Substitutions in an antibody Fv against a Sodalis bacteriophage CI repressor

Target, the bacteriophage CI repressor from Sodalis: MNYSTKPILTINFKAGGGAVLDRIIQSYGFDTKIEYCKHLGITASNLSMRYKRDLYPSDLVVKCLVNTGVRMEWLTGGQ

Starting Fv, numbered sequentially along each chain: VH: QVQLQQSGAELVRPGTSVKVSCKASGYTSEDDYMEWIKQRPGQGLEWIGVIDPEEGDANYNEKFRVKATLTADKSSSTAYMQLSSLTSDDSAVYFCARDDFDYWGQGTLVTVSA VL: DIVMTQAAPSVPVTPGESVSISCRSSKSLLDEQLGDDLFWFLQRPGQSPQVLIYRDFDRLSGVPDRFSGSGSGTAFTLRISRVEAEDVGVYYCMQMEGSPLTFGSGTRLEIK

Predicted complex (target, then binder):
């Protein structure tokens, strides 16, 4: 095996999804959550519920990385 | 308990504008958005749009993008919907709703009559 | 836009029996984090609509357990058992998965 026995990323898949969502919105350069929703065709209520459940938004992270090209370590973990 | 109180019925002429208000009282979270819904007799329910009262920005159903303007005054906890260039097709009951539609205003009847 | 279809404009029922109201969406409403992002509303005569069933078939607190939602993806059912006179009204499905929000055309429940 040529990969590190230590993970490259530290992600808590069970919590902190709201902070990740905030970084996603920042990555696109939107000023508000509604601008993000409008651009991606999702509803404000859908996004609000994702914040309330605070689950890791893996689907939106992948889309953000593809669309914006921000550093994966920062987006996923705040590093 | 959250209550949404809408302004009273409006009887207006074609080509004019009308502004409907929706005042929230009781507990509301700062993340609550205000939704606006149109109901014509026999036409069911149509979503007009949503406003974030804290930021003041809105997203519209494209069908209503020119017809409706959503605003909010957070100091008075009141959201507004202005309808412009009124026609008979705009005659309807208009509702505000909040918190994933748990709370609805009582509706505002707008009648456009020559 | 996601089109919501309620094929039956009305459904008659005898009090005490059960009915089912159908709703179909033109696209899947299954959200990976939220479940099926479909709501059911009742509008009684002269009243504002009221939510009965939230996304992923969660019943609103205070709604009797004789109301239940089921389905997946694009086909959904609201079941009302032991129908009572107070259940008369128009039932709407609505999706919140994609903007704009869209409603079904409504199904009127009528007591025979």
């Amino acid at each position: 095996m040529n990969y590190s026995t230590k993970p490259i990323l530290t992600i808590n898949f069970k919590a902190g999804g709201g902070a990740v969502l905030d970084r996603i919105i920042q990555s696109y350069g939107f000023d508000t959550k509604i601008e993000y929703c409008k651009h991606l065709g999702i509803t404000a209520s859908n996004l609000s519920m994702r914040y309330k459940r605070d689950l890791y938004p893996s689907d939106l992270v992948v889309k953000c990385l593809v669309n914006t090209g921000v550093r994966m370590e920062w987006l996923t973990g705040g590093q | 308990q959250v209550q949404l109180q809408q302004s009273g019925a409006e009887l207006v002429r074609p080509g004019t504008s009308v502004k409907v208000s929706c005042k929230a009282s009781g507990y509301t979270s700062e993340d609550d958005y205000m939704e606006w819904i149109k109901q014509r007799p026999g036409q069911g329910l149509e979503w007009i749009g949503v406003i974030d009262p804290e930021e003041g920005d809105a997203n519209y159903n494209e069908k209503f993008r020119v017809k409706a303007t959503l605003t909010a005054d957070k100091s008075s906890s009141t959201a507004y919907m202005q309808l412009s260039s009124l026609t008979s097709d705009d005659s309807a009951v208009y509702f505000c709703a909040r918190d994933d539609f748990d709370y609805w205003g009582q509706g505002t009847l707008v009648t456009v009559s020559a | 836009d996601i089109v919501m279809t309620q094929a039956a404009p009305s459904v008659p029922v005898t009090p005490g029996e059960s009915v089912s109201i159908s709703c179909r969406s033109s696209k899947s409403l299954l959200d990976e984090q939220l479940g099926d992002d479909l709501f059911w509303f009742l509008q009684r005569p002269g009243q504002s609509p009221q939510v009965l069933i939230y996304r992923d078939f969660d019943r609103l607190s205070g709604v009797p357990d004789r109301f239940s939602g089921s389905g997946s993806g694009t086909a959904f059912t609201l079941r009302i058992s032991r129908v009572e006179a107070e259940d008369v009204g128009v039932y709407y499905c609505m999706q919140m998965e994609g903007s704009p929000l869209t409603f079904g055309s409504g199904t009127r429940l009528e007591i025979k």

All structures and outcomes here were computed predictions, untested by experiment.

1. Heavy-chain D52E lengthened an aspartate in CDR-H2 that rested against target Ile34. The mutant was predicted to bind much more weakly than the starting design. It had no reliable pose, leaving only the inference that the extra methylene fitted poorly. The start remained the working design.

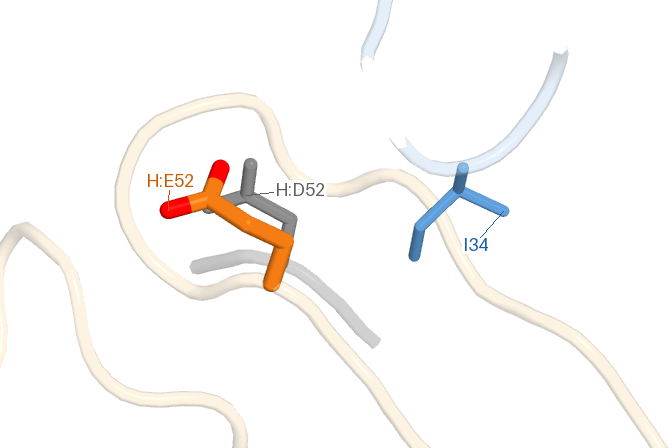
Heavy-chain D52E beside target Ile34, with the old side chain gray, the new one orange and target residues blue. These views use one predicted model apiece and draw its polar contacts as dashes; the text counts only contacts that most of the models share.

2. Heavy-chain D57W was combined with light-chain Q33I and E97S. Heavy-chain Asp57 had hydrogen-bonded to target Thr32 and touched Ile34, light-chain Gln33 had hydrogen bonds involving target Arg53 and Tyr56, and light-chain Glu97 had one to target Asn46. Predicted binding was far worse. The model could not place the mutant confidently; disrupting several polar contacts at once may have been responsible.

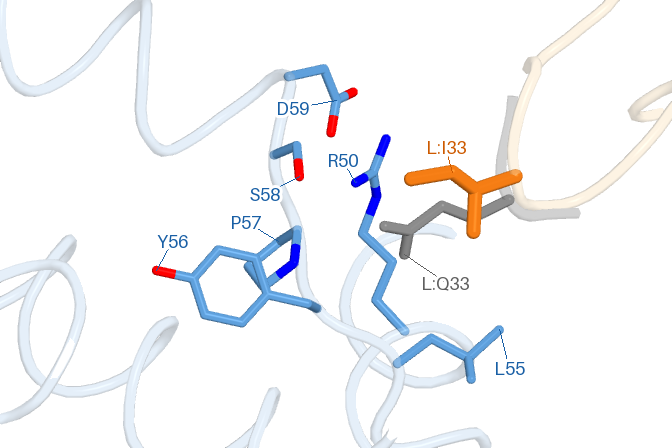
Light-chain Q33I, overlaid on the earlier design's pose, with target Arg50 and Leu55 through Asp59.

3. Heavy-chain D57E extended the acid lying against target Thr32 and Ile34. Predicted binding was essentially unchanged. Glutamate kept the packing and reached target Lys38 for a salt bridge, but lost the Thr32 hydrogen bond, perhaps an even trade. It was not kept.

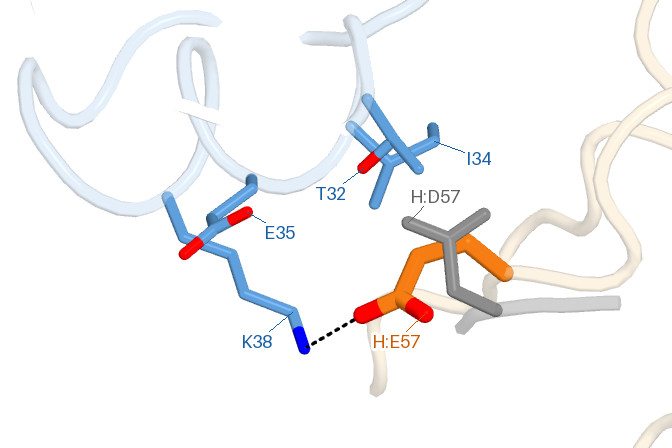
Heavy-chain D57E with target Thr32, Ile34, Glu35 and Lys38.

4. Light-chain L34M, S99T and L101F came together. Leu34 had lain against target Asn46, Met49 and Arg53, Ser99 had a backbone hydrogen bond with target Gly41, and Leu101 touched target Thr43. The mutant was predicted to bind far worse. Its pose was too uncertain to show which substitution mattered.

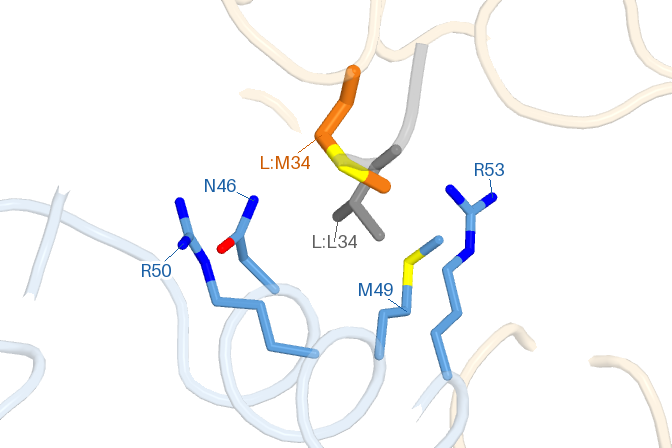
Light-chain L34M with target Asn46, Met49, Arg50 and Arg53.

5. Light-chain L101F alone replaced the CDR-L3 leucine against target Thr43. This was predicted to weaken binding greatly, again without a dependable pose. The rigid ring probably needed more room than was available, and could by itself have accounted for the previous result.

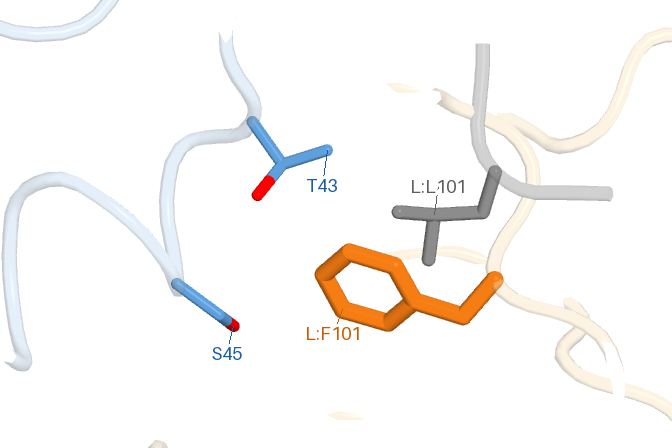
Light-chain L101F with target Thr43 and Ser45.

6. Heavy-chain D52L put a hydrophobic side chain in place of the aspartate touching target Ile34. The mutant was predicted to bind more weakly, and its placement was uncertain. Leucine and glutamate having both fared worse, the site seemed to prefer aspartate's short, polar shape.

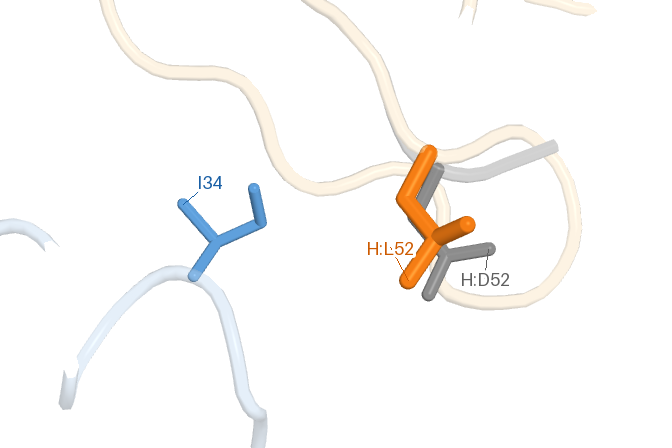
Heavy-chain D52L beside target Ile34.

7. Heavy-chain A58P changed an alanine that only grazed target Ile34 and Lys38. Binding was predicted to be much weaker. No trustworthy pose emerged, but proline restricts the backbone and removes its amide hydrogen, which may have distorted CDR-H2.

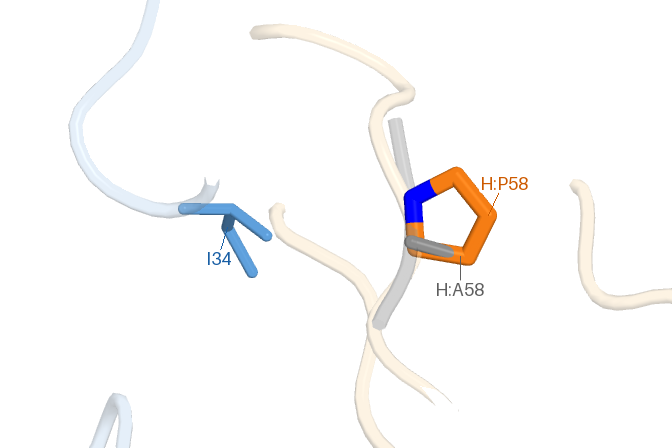
Heavy-chain A58P near target Ile34.

8. Heavy-chain Y33M, E55N and N59D altered residues that touched target Ala44, Thr32 and Lys38, respectively. Together they were predicted to strengthen binding, and this became the working design. Met33 reached target Lys33 and Ile34 as well as Ala44, while Asn55 and Asp59 kept their predecessors' partners. Heavy-chain Glu35 gained a hydrogen bond to target Ser45, though two others to that serine disappeared. Flexible methionine packing and an acid near Lys38 were plausible contributors, but neither was isolated.

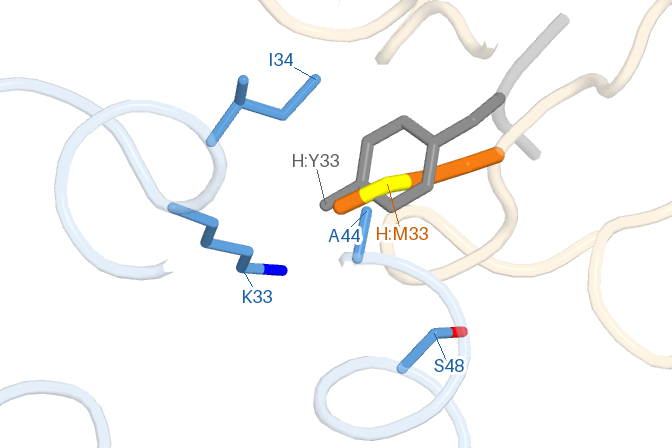
Heavy-chain Y33M with target Lys33, Ile34, Ala44 and Ser48.

9. Heavy-chain D57Y was paired with light-chain R55K. The aspartate had hydrogen-bonded to target Thr32; the arginine had touched target Met49, close to the like-charged Arg53. The pair was predicted to bind worse than the working design. Tyr57 lay against target Thr32, Ile34 and Glu35 without the hydrogen bond, and Lys55 still touched Met49. Heavy-chain Ala58 lost its backbone bond to target Lys38, so added bulk may have shifted the loop.

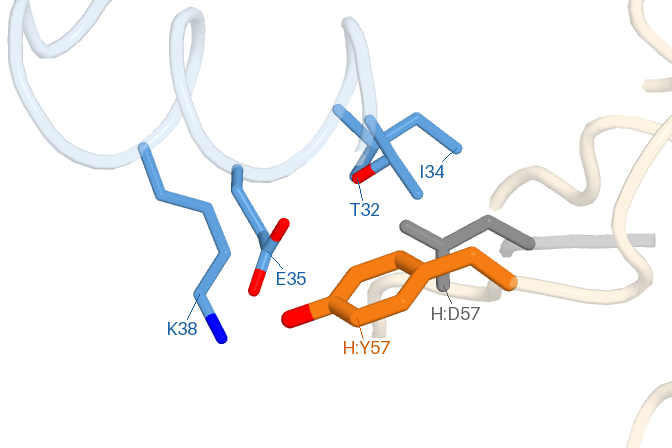
Heavy-chain D57Y with target Thr32, Ile34, Glu35 and Lys38.

10. Heavy-chain E35K accompanied light-chain E32G and R55K. These replaced, in order, a hydrogen-bond partner of target Ser45, an acid near target Asp59 and the arginine on target Met49. Weaker binding was predicted. Lys35 hardly reached the target, Gly32 had no lasting contact, and Lys55 stayed on Met49. Heavy-chain Asp32 lost a salt bridge to target Lys52 while heavy-chain Asp102 gained one. The missing Ser45 bond may have outweighed any relief of repulsion.

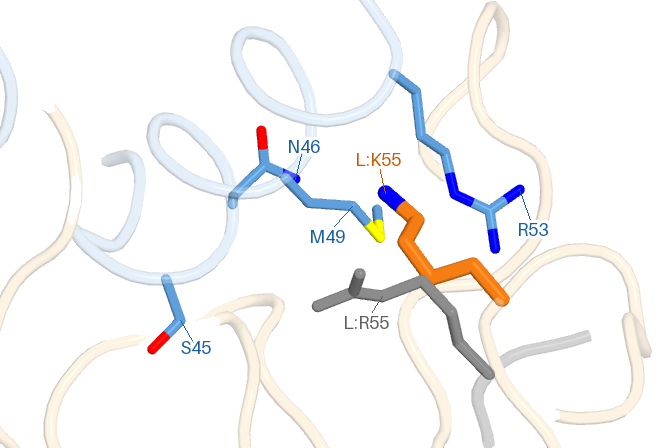
Light-chain R55K with target Ser45, Asn46, Met49 and Arg53.

11. Heavy-chain N55G and D100S were joined by light-chain S99R. Asn55 had touched target Thr32, Asp100 had a salt bridge with target Lys52, and Ser99 skimmed target Thr43. The mutant was predicted to bind about as well as the working design, which was retained. Gly55 lost contact and Ser100 merely touched Lys52, while Arg99 settled against target Gly41 and Ile42, possibly compensating.

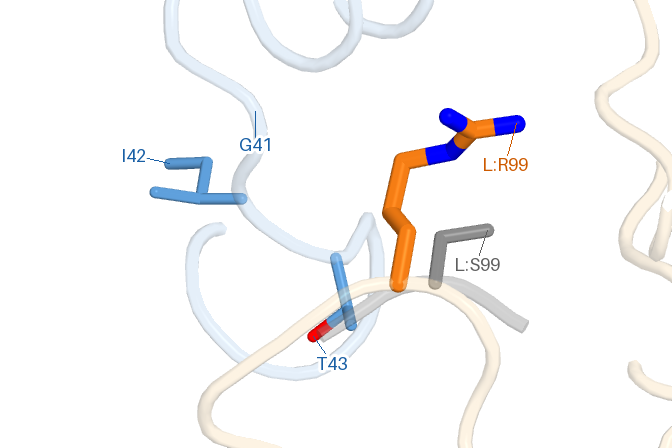
Light-chain S99R with target Gly41, Ile42 and Thr43.

12. Heavy-chain D52P replaced an aspartate that by now only brushed target Lys33 and Ile34. It was predicted to weaken binding. Proline made no stable contact, and heavy-chain Asp31 lost its interactions with target Lys33, Ser48 and Tyr51. All three replacements of Asp52 suggested a role in shaping the neighboring loops.

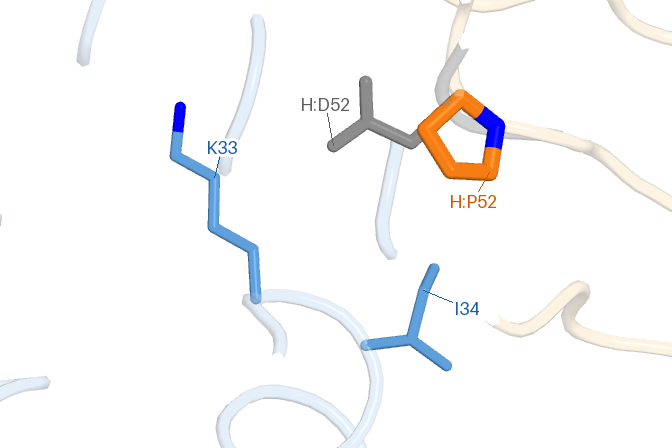
Heavy-chain D52P with target Lys33 and Ile34.

13. Heavy-chain A58G and D59G removed the side chains of two residues engaging target Lys38, the first by a backbone hydrogen bond and the second by packing. The mutant was predicted to bind worse. Both interactions faded, probably because consecutive glycines offered little surface and loosened the backbone.

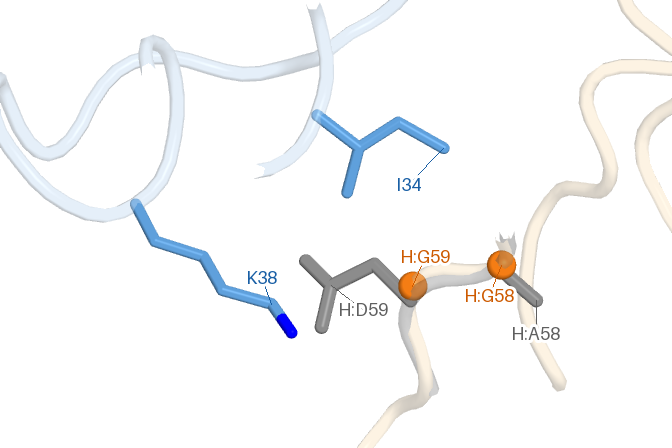
Heavy-chain A58G and D59G with target Ile34 and Lys38.

14. Heavy-chain N55E restored the original glutamate where asparagine touched target Thr32. The mutant was predicted to bind more tightly and became the working design. Glu55 kept that contact, touched target Lys33 and hydrogen-bonded to its backbone, although heavy-chain Asp100 lost its bridge to target Lys52. Longer reach likely helped, and the gain in mutant 8 therefore appeared to come from Y33M, N59D or both.

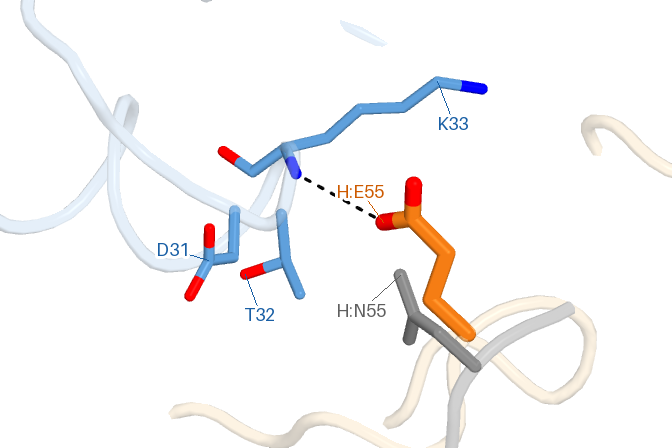
Heavy-chain N55E with target Asp31, Thr32 and Lys33.

15. Light-chain M96G and G98R changed CDR-L3. Met96 had touched target Ser45 and bonded to Thr43 through its backbone, while Gly98 scarcely met Thr43. The pair was predicted to strengthen binding and was kept. Gly96 preserved the backbone bond, and Arg98 hydrogen-bonded to the backbones of target Leu40 and Gly41. The bridge from heavy-chain Asp100 to target Lys52 returned. Arginine suits exposed carbonyls at a helix end, a likely benefit, though neither substitution was tried alone.

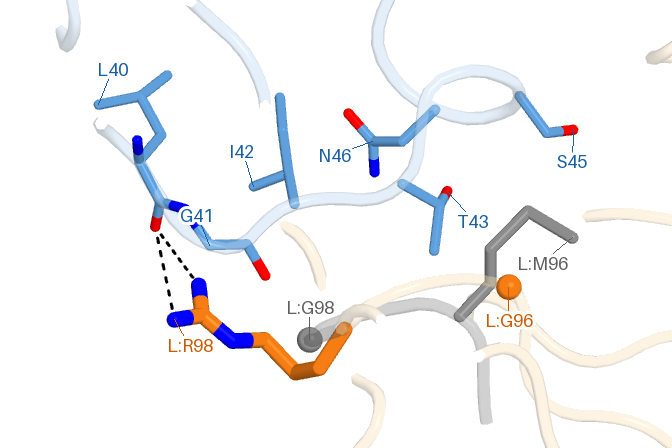
Light-chain M96G and G98R with target Leu40 through Thr43, Ser45 and Asn46.

The best design carried heavy-chain Y33M and N59D with light-chain M96G and G98R. It had a confidently modelled interface and was predicted to bind much more tightly than the start.

Final sequence: VH: QVQLQQSGAELVRPGTSVKVSCKASGYTSEDDMMEWIKQRPGQGLEWIGVIDPEEGDADYNEKFRVKATLTADKSSSTAYMQLSSLTSDDSAVYFCARDDFDYWGQGTLVTVSA VL: DIVMTQAAPSVPVTPGESVSISCRSSKSLLDEQLGDDLFWFLQRPGQSPQVLIYRDFDRLSGVPDRFSGSGSGTAFTLRISRVEAEDVGVYYCMQGERSPLTFGSGTRLEIK

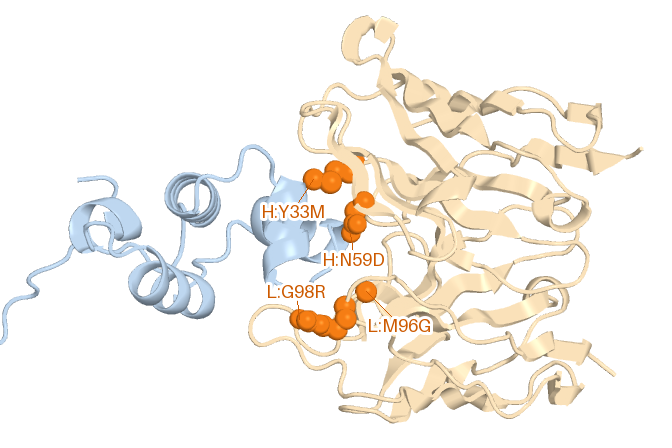
The final complex, with the target pale blue, the binder pale orange and side chains differing from the start as orange spheres.

The predictions favored acids facing the target's basic residues: heavy-chain Asp31 at Lys33, heavy-chain Asp32, Asp99 and Asp100 at Lys52, light-chain Asp31 at Arg50, and light-chain Asp58 at Arg53. Along target Thr32 to Lys38, they favored heavy-chain Glu55, an acid at 57, and Met33 together with Asp59. Target Leu40 to Thr43 suited backbone hydrogen bonds from CDR-L3, with light-chain Gly96 and Arg98 as a pair. Target Asn46 took hydrogen bonds from light-chain Asp31, Asp37 and Glu97, while light-chain Leu34 and Arg55 covered target Met49.

The predictions argued against replacing heavy-chain Asp52, proline at heavy-chain 58, paired glycines at heavy-chain 58 and 59, and phenylalanine at light-chain 101. Aromatics at heavy-chain 57 and lysine at light-chain 55 were also suspect, though seen only in combinations.